# A nanobody against a DUF4219 domain-containing protein

The target, a DUF4219 domain-containing protein from Pentapetalae: MSEDKTLTKIPHFDGHYDHWSELMENLLRDKGLWSLVEEGVTEPAAGVELTTVQKKSLDDLKTKDHQVKHYLFQAIDRVVFEQILDRKTSKIIWESLKKKFGGNERVKRSLLQTLRRDFEVLVMKNEETIDDYFKRMMIVSNKMRSNGEEMSDSKIVEKILRTLTE

The starting nanobody, numbered sequentially like the target: QVQLQESGGGLVQAGGSLRLSCAASGRILLVLIMGWYRQAPGKERELVATIRIGGRTKYADSVRGRFTIARDNAKNTVYLQMNSLNPEDTAVYYCNALPILKGHNVLYDYWGQGTQVTVSS

In silico complex, binder last:
Amino acid sequence: MSEDKTLTKIPHFDGHYDHWSELMENLLRDKGLWSLVEEGVTEPAAGVELTTVQKKSLDDLKTKDHQVKHYLFQAIDRVVFEQILDRKTSKIIWESLKKKFGGNERVKRSLLQTLRRDFEVLVMKNEETIDDYFKRMMIVSNKMRSNGEEMSDSKIVEKILRTLTE
Amino acid sequence: QVQLQESGGGLVQAGGSLRLSCAASGRILLVLIMGWYRQAPGKERELVATIRIGGRTKYADSVRGRFTIARDNAKNTVYLQMNSLNPEDTAVYYCNALPILKGHNVLYDYWGQGTQVTVSS
């Protein structure tokens, strides 16, 4: 069952998720490991007893999942690694990468630049209620978060206080 | 959760004064608006006064010039100074707050339990 691994090269994640994800998926399919990312590894419910065969099967899946995690960690640098908050399974790691970097990265970066400007110019209007102002602000803020911007509570409070009408 | 603790209600003779206070507690990031509403028996709850985080106030016409609203932002507390009270001011007074909660992106109004103000002639 030994594959020729002398030429195996882990695709480096350079921030271009769409291209990288296709290369990495192909590698994992070639290794017979893609199902760990697609389907994941499900822990049995608390208190459920497994047969010996079921326990062995689960242990084998967990071992393969560790191998996929190893490949994923080799593919990403420290800056990307630190952005993944939950690293329990390869599926969780993959979905985190997809969420943060998936889609058209250049379009996301351009959109985020526009959203940052939109947020900076936000002010409360004279005829506007503070409730409606907060709603407008949160629309922009939520779009920024969806595109990878960290929007802290303090940033929101400071923006409100700086931009209220007299 | 947000809790509003009202105090200062009671019985007073016409022409007298009372001072209501209400403290908001909980996982509050900022209270945008605090205010007082009142409800007399058989009537709908009505606005008395509000004060926005920047200090802007709004008063019902019936209390303008007699009531003064103020807030202490450090304590998330609102006060209502009620002067020249008349029997028409008799009602249950409710504290109201519109807070931003930590980690929340939607606004909800919170209400106190109410405090009775009774003005006798």

Every structure and outcome here is a computed prediction, and none is a laboratory measurement.

## CDR3 and the target's helices

How does binding shift, if at all, with L98K and N105L in the nanobody? It is predicted to shift upward. L98 has no steady partner, whereas K98 forms a salt bridge with target D131. N105 only grazes the target, whereas L105 rests against its R145 and I156. Charge pairing and nonpolar burial could both help, and this step cannot separate them. The variant becomes the reference, the best design so far, on which the next mutations are made.

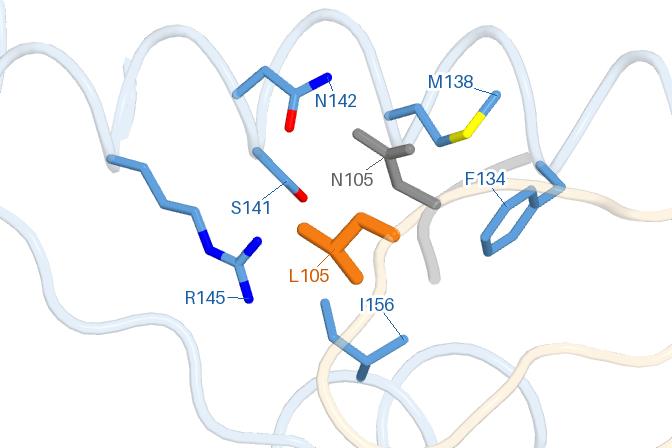
N105L near target F134, M138, R145 and I156, with the old side chain gray, the new one orange and target residues blue. The close-ups each come from a single predicted structure, whose polar contacts are dashed; some don't hold up in repeat predictions, and the text doesn't count them.

## CDR2 and the target's loops

Do R52L and V106T improve the fit? No, predicted binding worsens. R52 in CDR2 lies against target M124 and hydrogen-bonds to T165, including its backbone. Leucine cannot make those bonds and settles on target I130 instead. Position 106 in CDR3 hardly reaches the target with either residue. The reference stands.

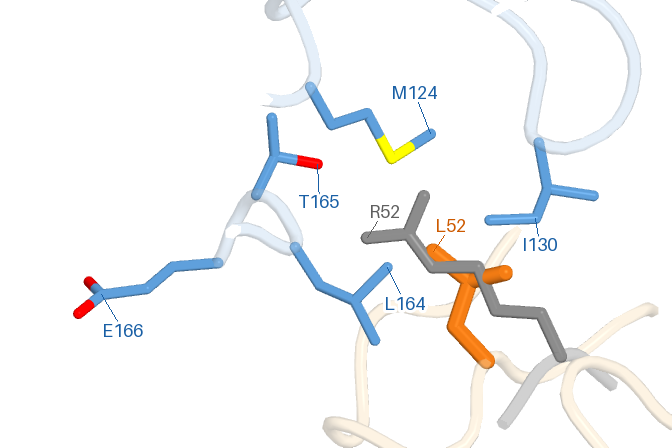
R52L with target M124, I130 and T165.

Should we expect R52L alone to leave binding intact? No, the model has it changing for the worse. The hydrogen bonds to target T165 vanish again, and this time L52 finds no steady partner. In this background the arginine's bonds seem worth keeping, and R52 stays.

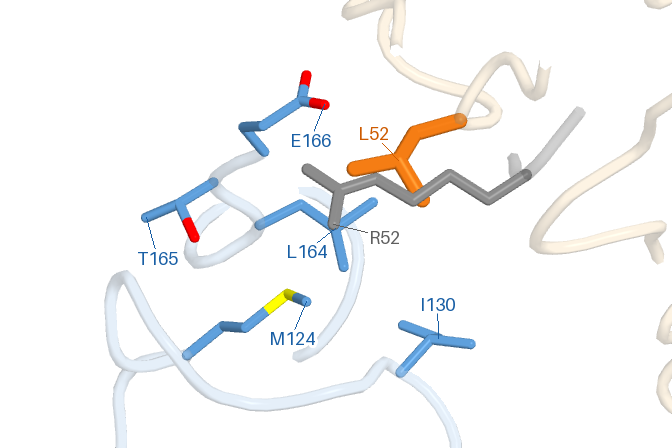
R52L on its own, with target M124, I130 and T165.

Would a variant with I53Y and K102N bind less well than the reference? Yes, less well, by prediction. Y53 leans on target L161, which isoleucine only brushed, while N102 gives up a faint touch on target D153. The pose shifts, and the binder's L29, L30 and L32 lose contacts with target D153 or I160. That may outweigh the tyrosine's gain, and neither mutation is kept.

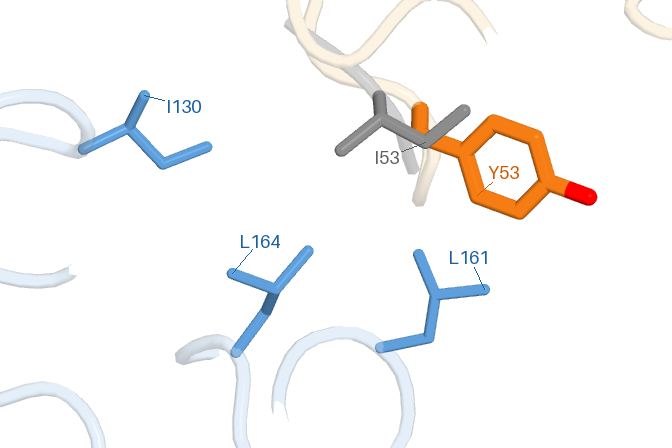
I53Y near target I130, L161 and L164.

Do I53S and R56Y make a better or a worse binder? A worse one, in the model. The small serine only skims target L161. Y56 lies against target E166 as arginine did, but offers that acid no positive charge. The binder's L29 also comes away from target D153 and V157. Either mutation could be responsible, and both are dropped.

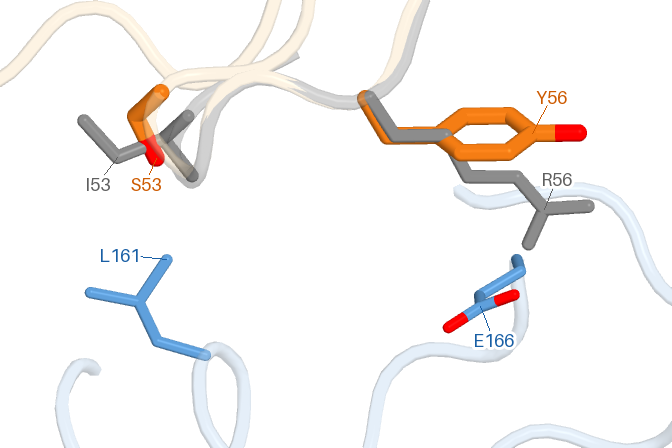
R56Y and I53S with target L161 and E166, the old binder laid onto the new pose.

## CDR1 and target I130

What do I33F and R56W do to binding? They are predicted to erode it. I33 sits against target I130, and phenylalanine loses that contact. W56 covers target T165 and E166, but the binder's R52 loses a hydrogen bond to T165. Perhaps the rings are awkward in these spaces. The reference is unchanged.

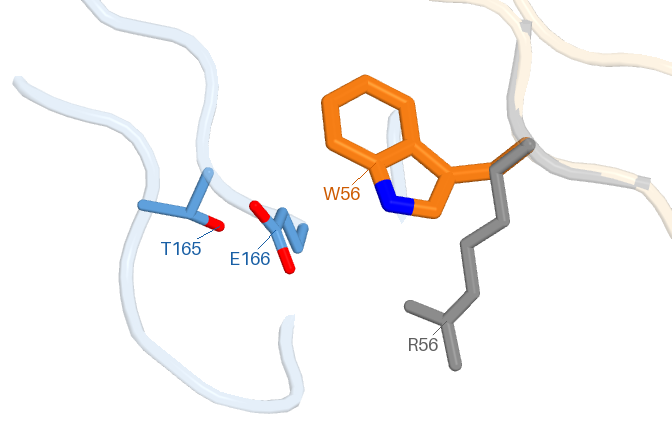
R56W with target T165 and E166, the old binder laid onto the new pose.

Which way does binding move with I33R and G103P? Downward, the calculation says. R33 also fails to hold target I130. In CDR3, the backbone of G103 hydrogen-bonds to target D153, and that bond disappears with proline, which has no amide hydrogen and restricts the loop's shape. Each mutation removes a contact, and we keep neither.

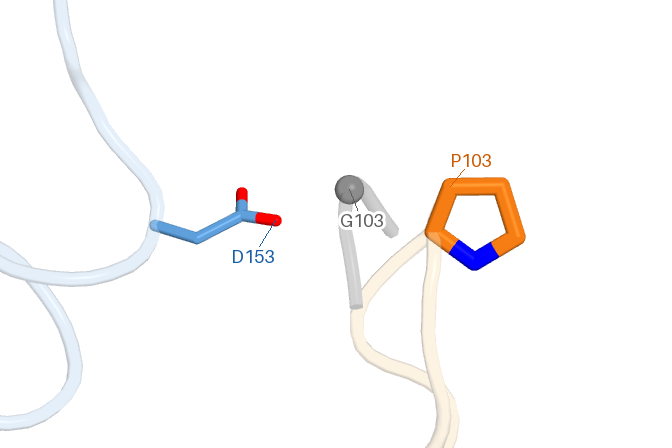
G103P beside target D153.

Does I33E improve complementarity? Yes, predicted binding improves. Glutamate keeps the contact with target I130, presumably through its short carbon stem. Nearby, the binder's I53, K98 and L105 gain contacts with target L164, I130 and F134, respectively, while L29, L30 and L32 lose some. The mutation acts alone, so it earns the credit, although the contacts give no clear reason. This variant is the new reference.

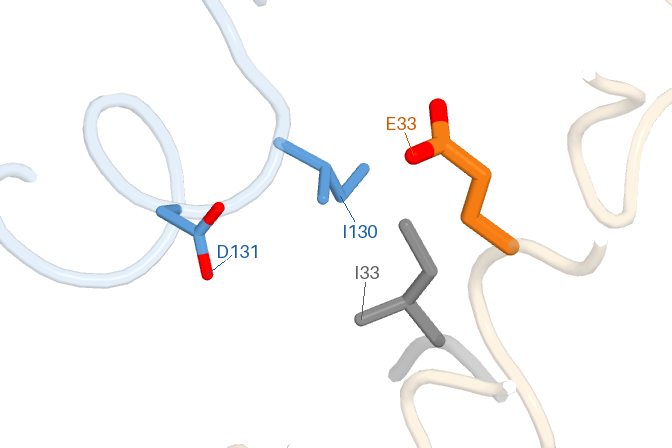
I33E with target I130 and D131.

Will L32I and V106I leave binding as it is? No, it is predicted to become much worse. I32 keeps target I130 and I160 and adds F134, and I106 reaches target M138. Meanwhile the binder's L105 loses M138, I53 loses L164 and K98 loses I130. These trades do not readily explain so large a fall, so added contacts are no guarantee. Both mutations are discarded.

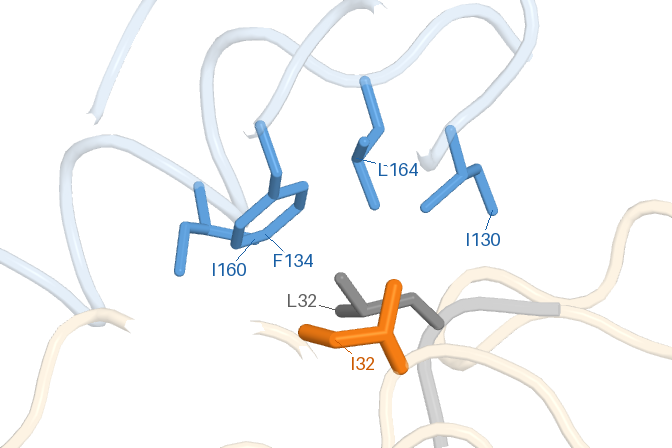
L32I among target I130, F134, I160 and L164.

## Around target D131 and F134

Would K98P with L107I bind less well than the reference? Yes, far less well, and the prediction finds no reliable pose. In the reference, K98 pairs with target D131 and L107 lies across target I130, D131 and F134. Proline removes the charge and constrains the backbone, while isoleucine moves the branch closer to the main chain. Either could unsettle CDR3, and the reference stands.

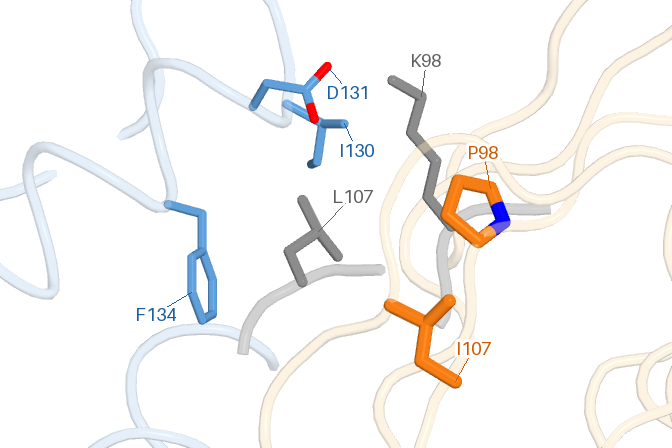
L107I and K98P near target I130, D131 and F134, the variant laid onto the earlier design's pose.

Is the nanobody better or worse with V106T alone? Neither; predicted binding stays comparable. Valine and threonine have similar shapes, and both only graze target F134, so a hydroxyl here seems to matter little. V106 stays.

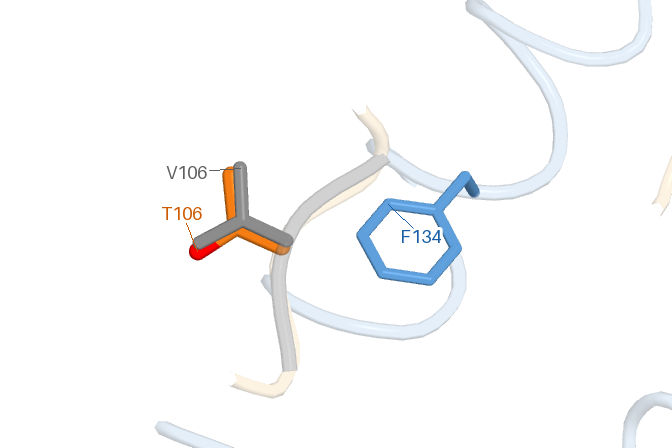
V106T beside target F134.

How do G54L and K98T change binding? They are predicted to erode it severely, leaving no trustworthy pose. G54 lies just within reach of target L164 and T165, where leucine may lack room. Threonine cannot form the salt bridge to target D131. Both variants that replace K98 lose their pose, which suggests that the lysine matters, but each carries another mutation. We keep the reference.

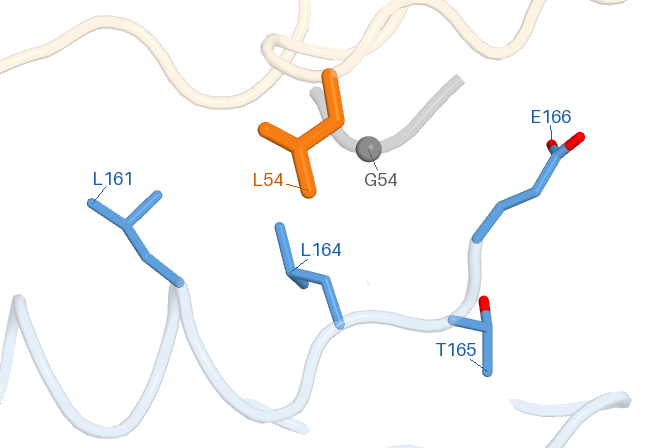
G54L near target L161, L164, T165 and E166.

## Target M124, T165 and their neighbors

Where does binding go with V31I and R52L? Upward, in the prediction. Position 31 has no steady target contact before or after. In the current reference, which carries E33, R52 rests on target M124 without its earlier bonds to T165. L52 now spans target M124 and I130, while the binder's R56 hydrogen-bonds to T165 and lies against E166.

Why might leucine suit this position now? Plausibly, arginine has less to lose here and R56 takes over its polar role, though V31I may contribute indirectly. Both mutations enter the reference.

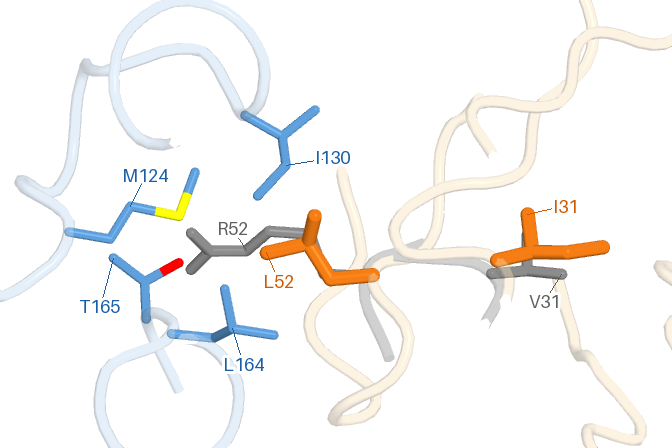
R52L and V31I with target M124, I130, L164 and T165.

Do R56S and L105Y make a closer match to the target? No, predicted binding worsens sharply. Serine loses the hydrogen bonds that R56 makes to target N126 and T165. Y105 gains target R145 and a hydrogen bond to D153, but gives up leucine's contact with F134. The losses apparently dominate, though we cannot apportion them, and neither mutation is kept.

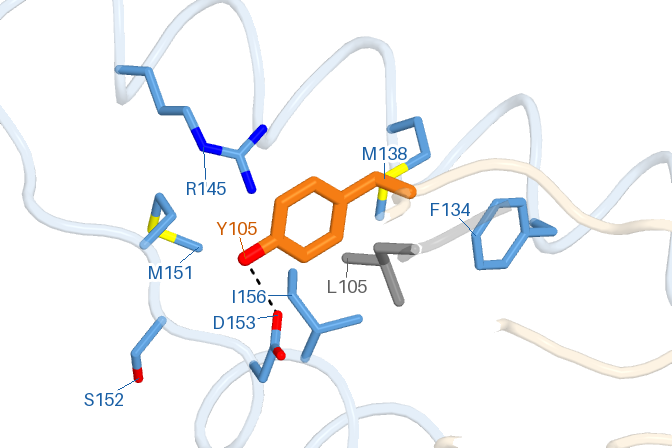
L105Y among target F134, M138, R145, D153 and I156.

Should I31V with L52N leave binding intact? No, we get a predicted change for the worse. Position 31 still has no steady partner. Polar N52 only brushes target M124 and T165, where leucine lay against M124 and I130, and the binder's R56 loses its bond to T165. Lost nonpolar contact is the likelier cause, though it is not isolated. I31 and L52 stay.

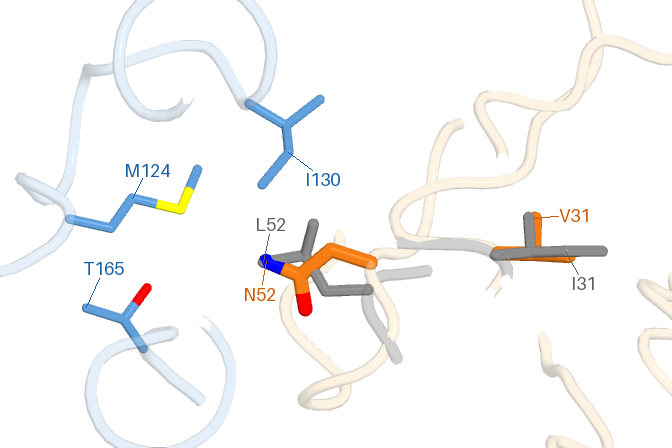
L52N and I31V with target M124, I130 and T165.

Would E33W and R56S bind less well than the reference? Yes, much less well by prediction, with no dependable pose. Tryptophan puts a large ring where glutamate meets target I130, and serine is too short to copy arginine's bonds to target N126 and T165. Both variants containing R56S fare very poorly, but neither tests it alone. The reference holds.

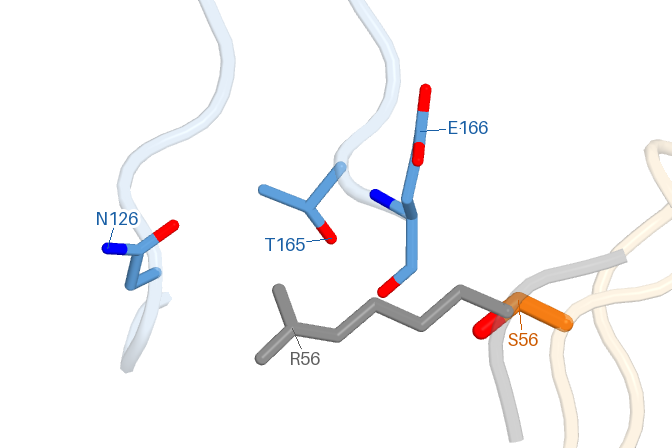
R56S with target N126, T165 and E166.

Does E33G give a better or a worse binder? A worse one, as modelled. With no side chain, position 33 loses target I130. Glutamate therefore seems to contribute something of its own, beyond displacing isoleucine, and it stays.

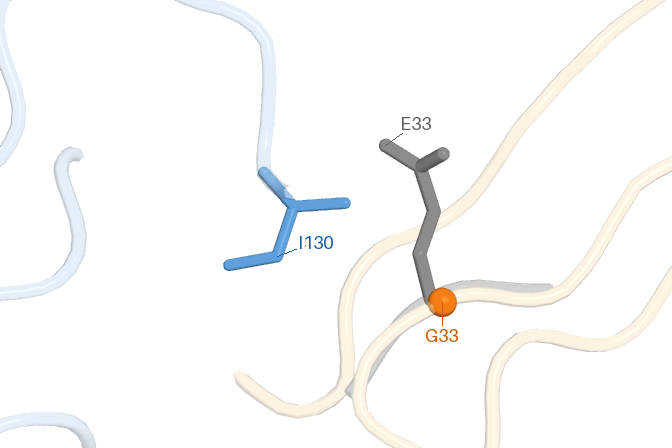
E33G beside target I130.

What does L52F do to binding? It is predicted to erode it greatly. Phenylalanine keeps target M124 but loses I130. Being nonpolar is evidently not enough, and the flat ring probably fits less well than leucine's branched tip. L52 is retained.

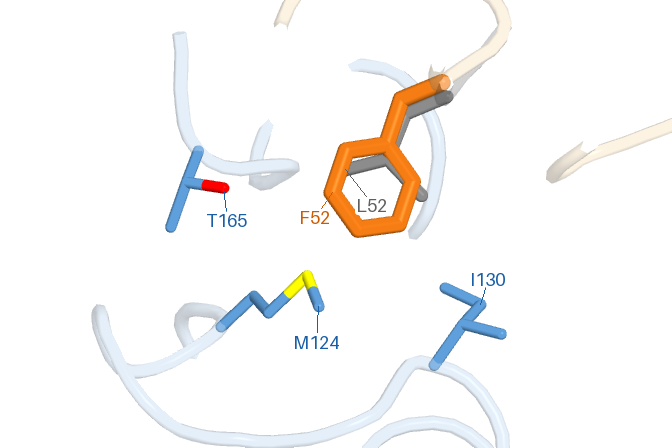
L52F with target M124, I130 and T165.

## What the target wants

The best design carries V31I, I33E, R52L, L98K and N105L. It is predicted to bind far better than the start, with a confidently modelled interface.

Its sequence: QVQLQESGGGLVQAGGSLRLSCAASGRILLILEMGWYRQAPGKERELVATILIGGRTKYADSVRGRFTIARDNAKNTVYLQMNSLNPEDTAVYYCNAKPILKGHLVLYDYWGQGTQVTVSS

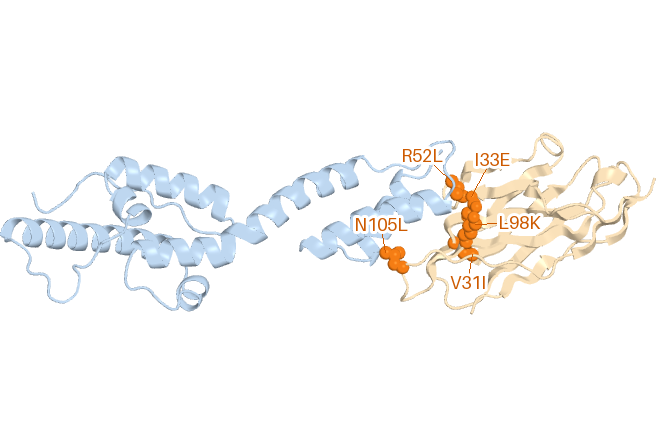
The final complex, with the target pale blue, the binder pale orange and the side chains that differ from the start as orange spheres.

The predictions favor aliphatic side chains over the target's nonpolar surface. The binder's L32, L52 and L107 surround target I130, while I100, L105 and L107 cover F134. L105 extends to target M138 and I156, and L30 and I53 meet L161.

They also favor charged residues at particular sites: lysine at 98 to pair with target D131, arginine at 56 to hydrogen-bond to target N126 and T165, and glutamate at 33 against target I130. Leucine at 52 is favored only alongside E33 and I31; earlier, arginine bonded to target T165 does better. Position 106 tolerates valine or threonine.

The clearest things to avoid, each tested alone, are glycine at 33 and phenylalanine at 52. On evidence from paired mutations, the predictions also disfavor rings or arginine at 33, prolines at 98 and 103, bulk at 54, and replacing K98 or R56.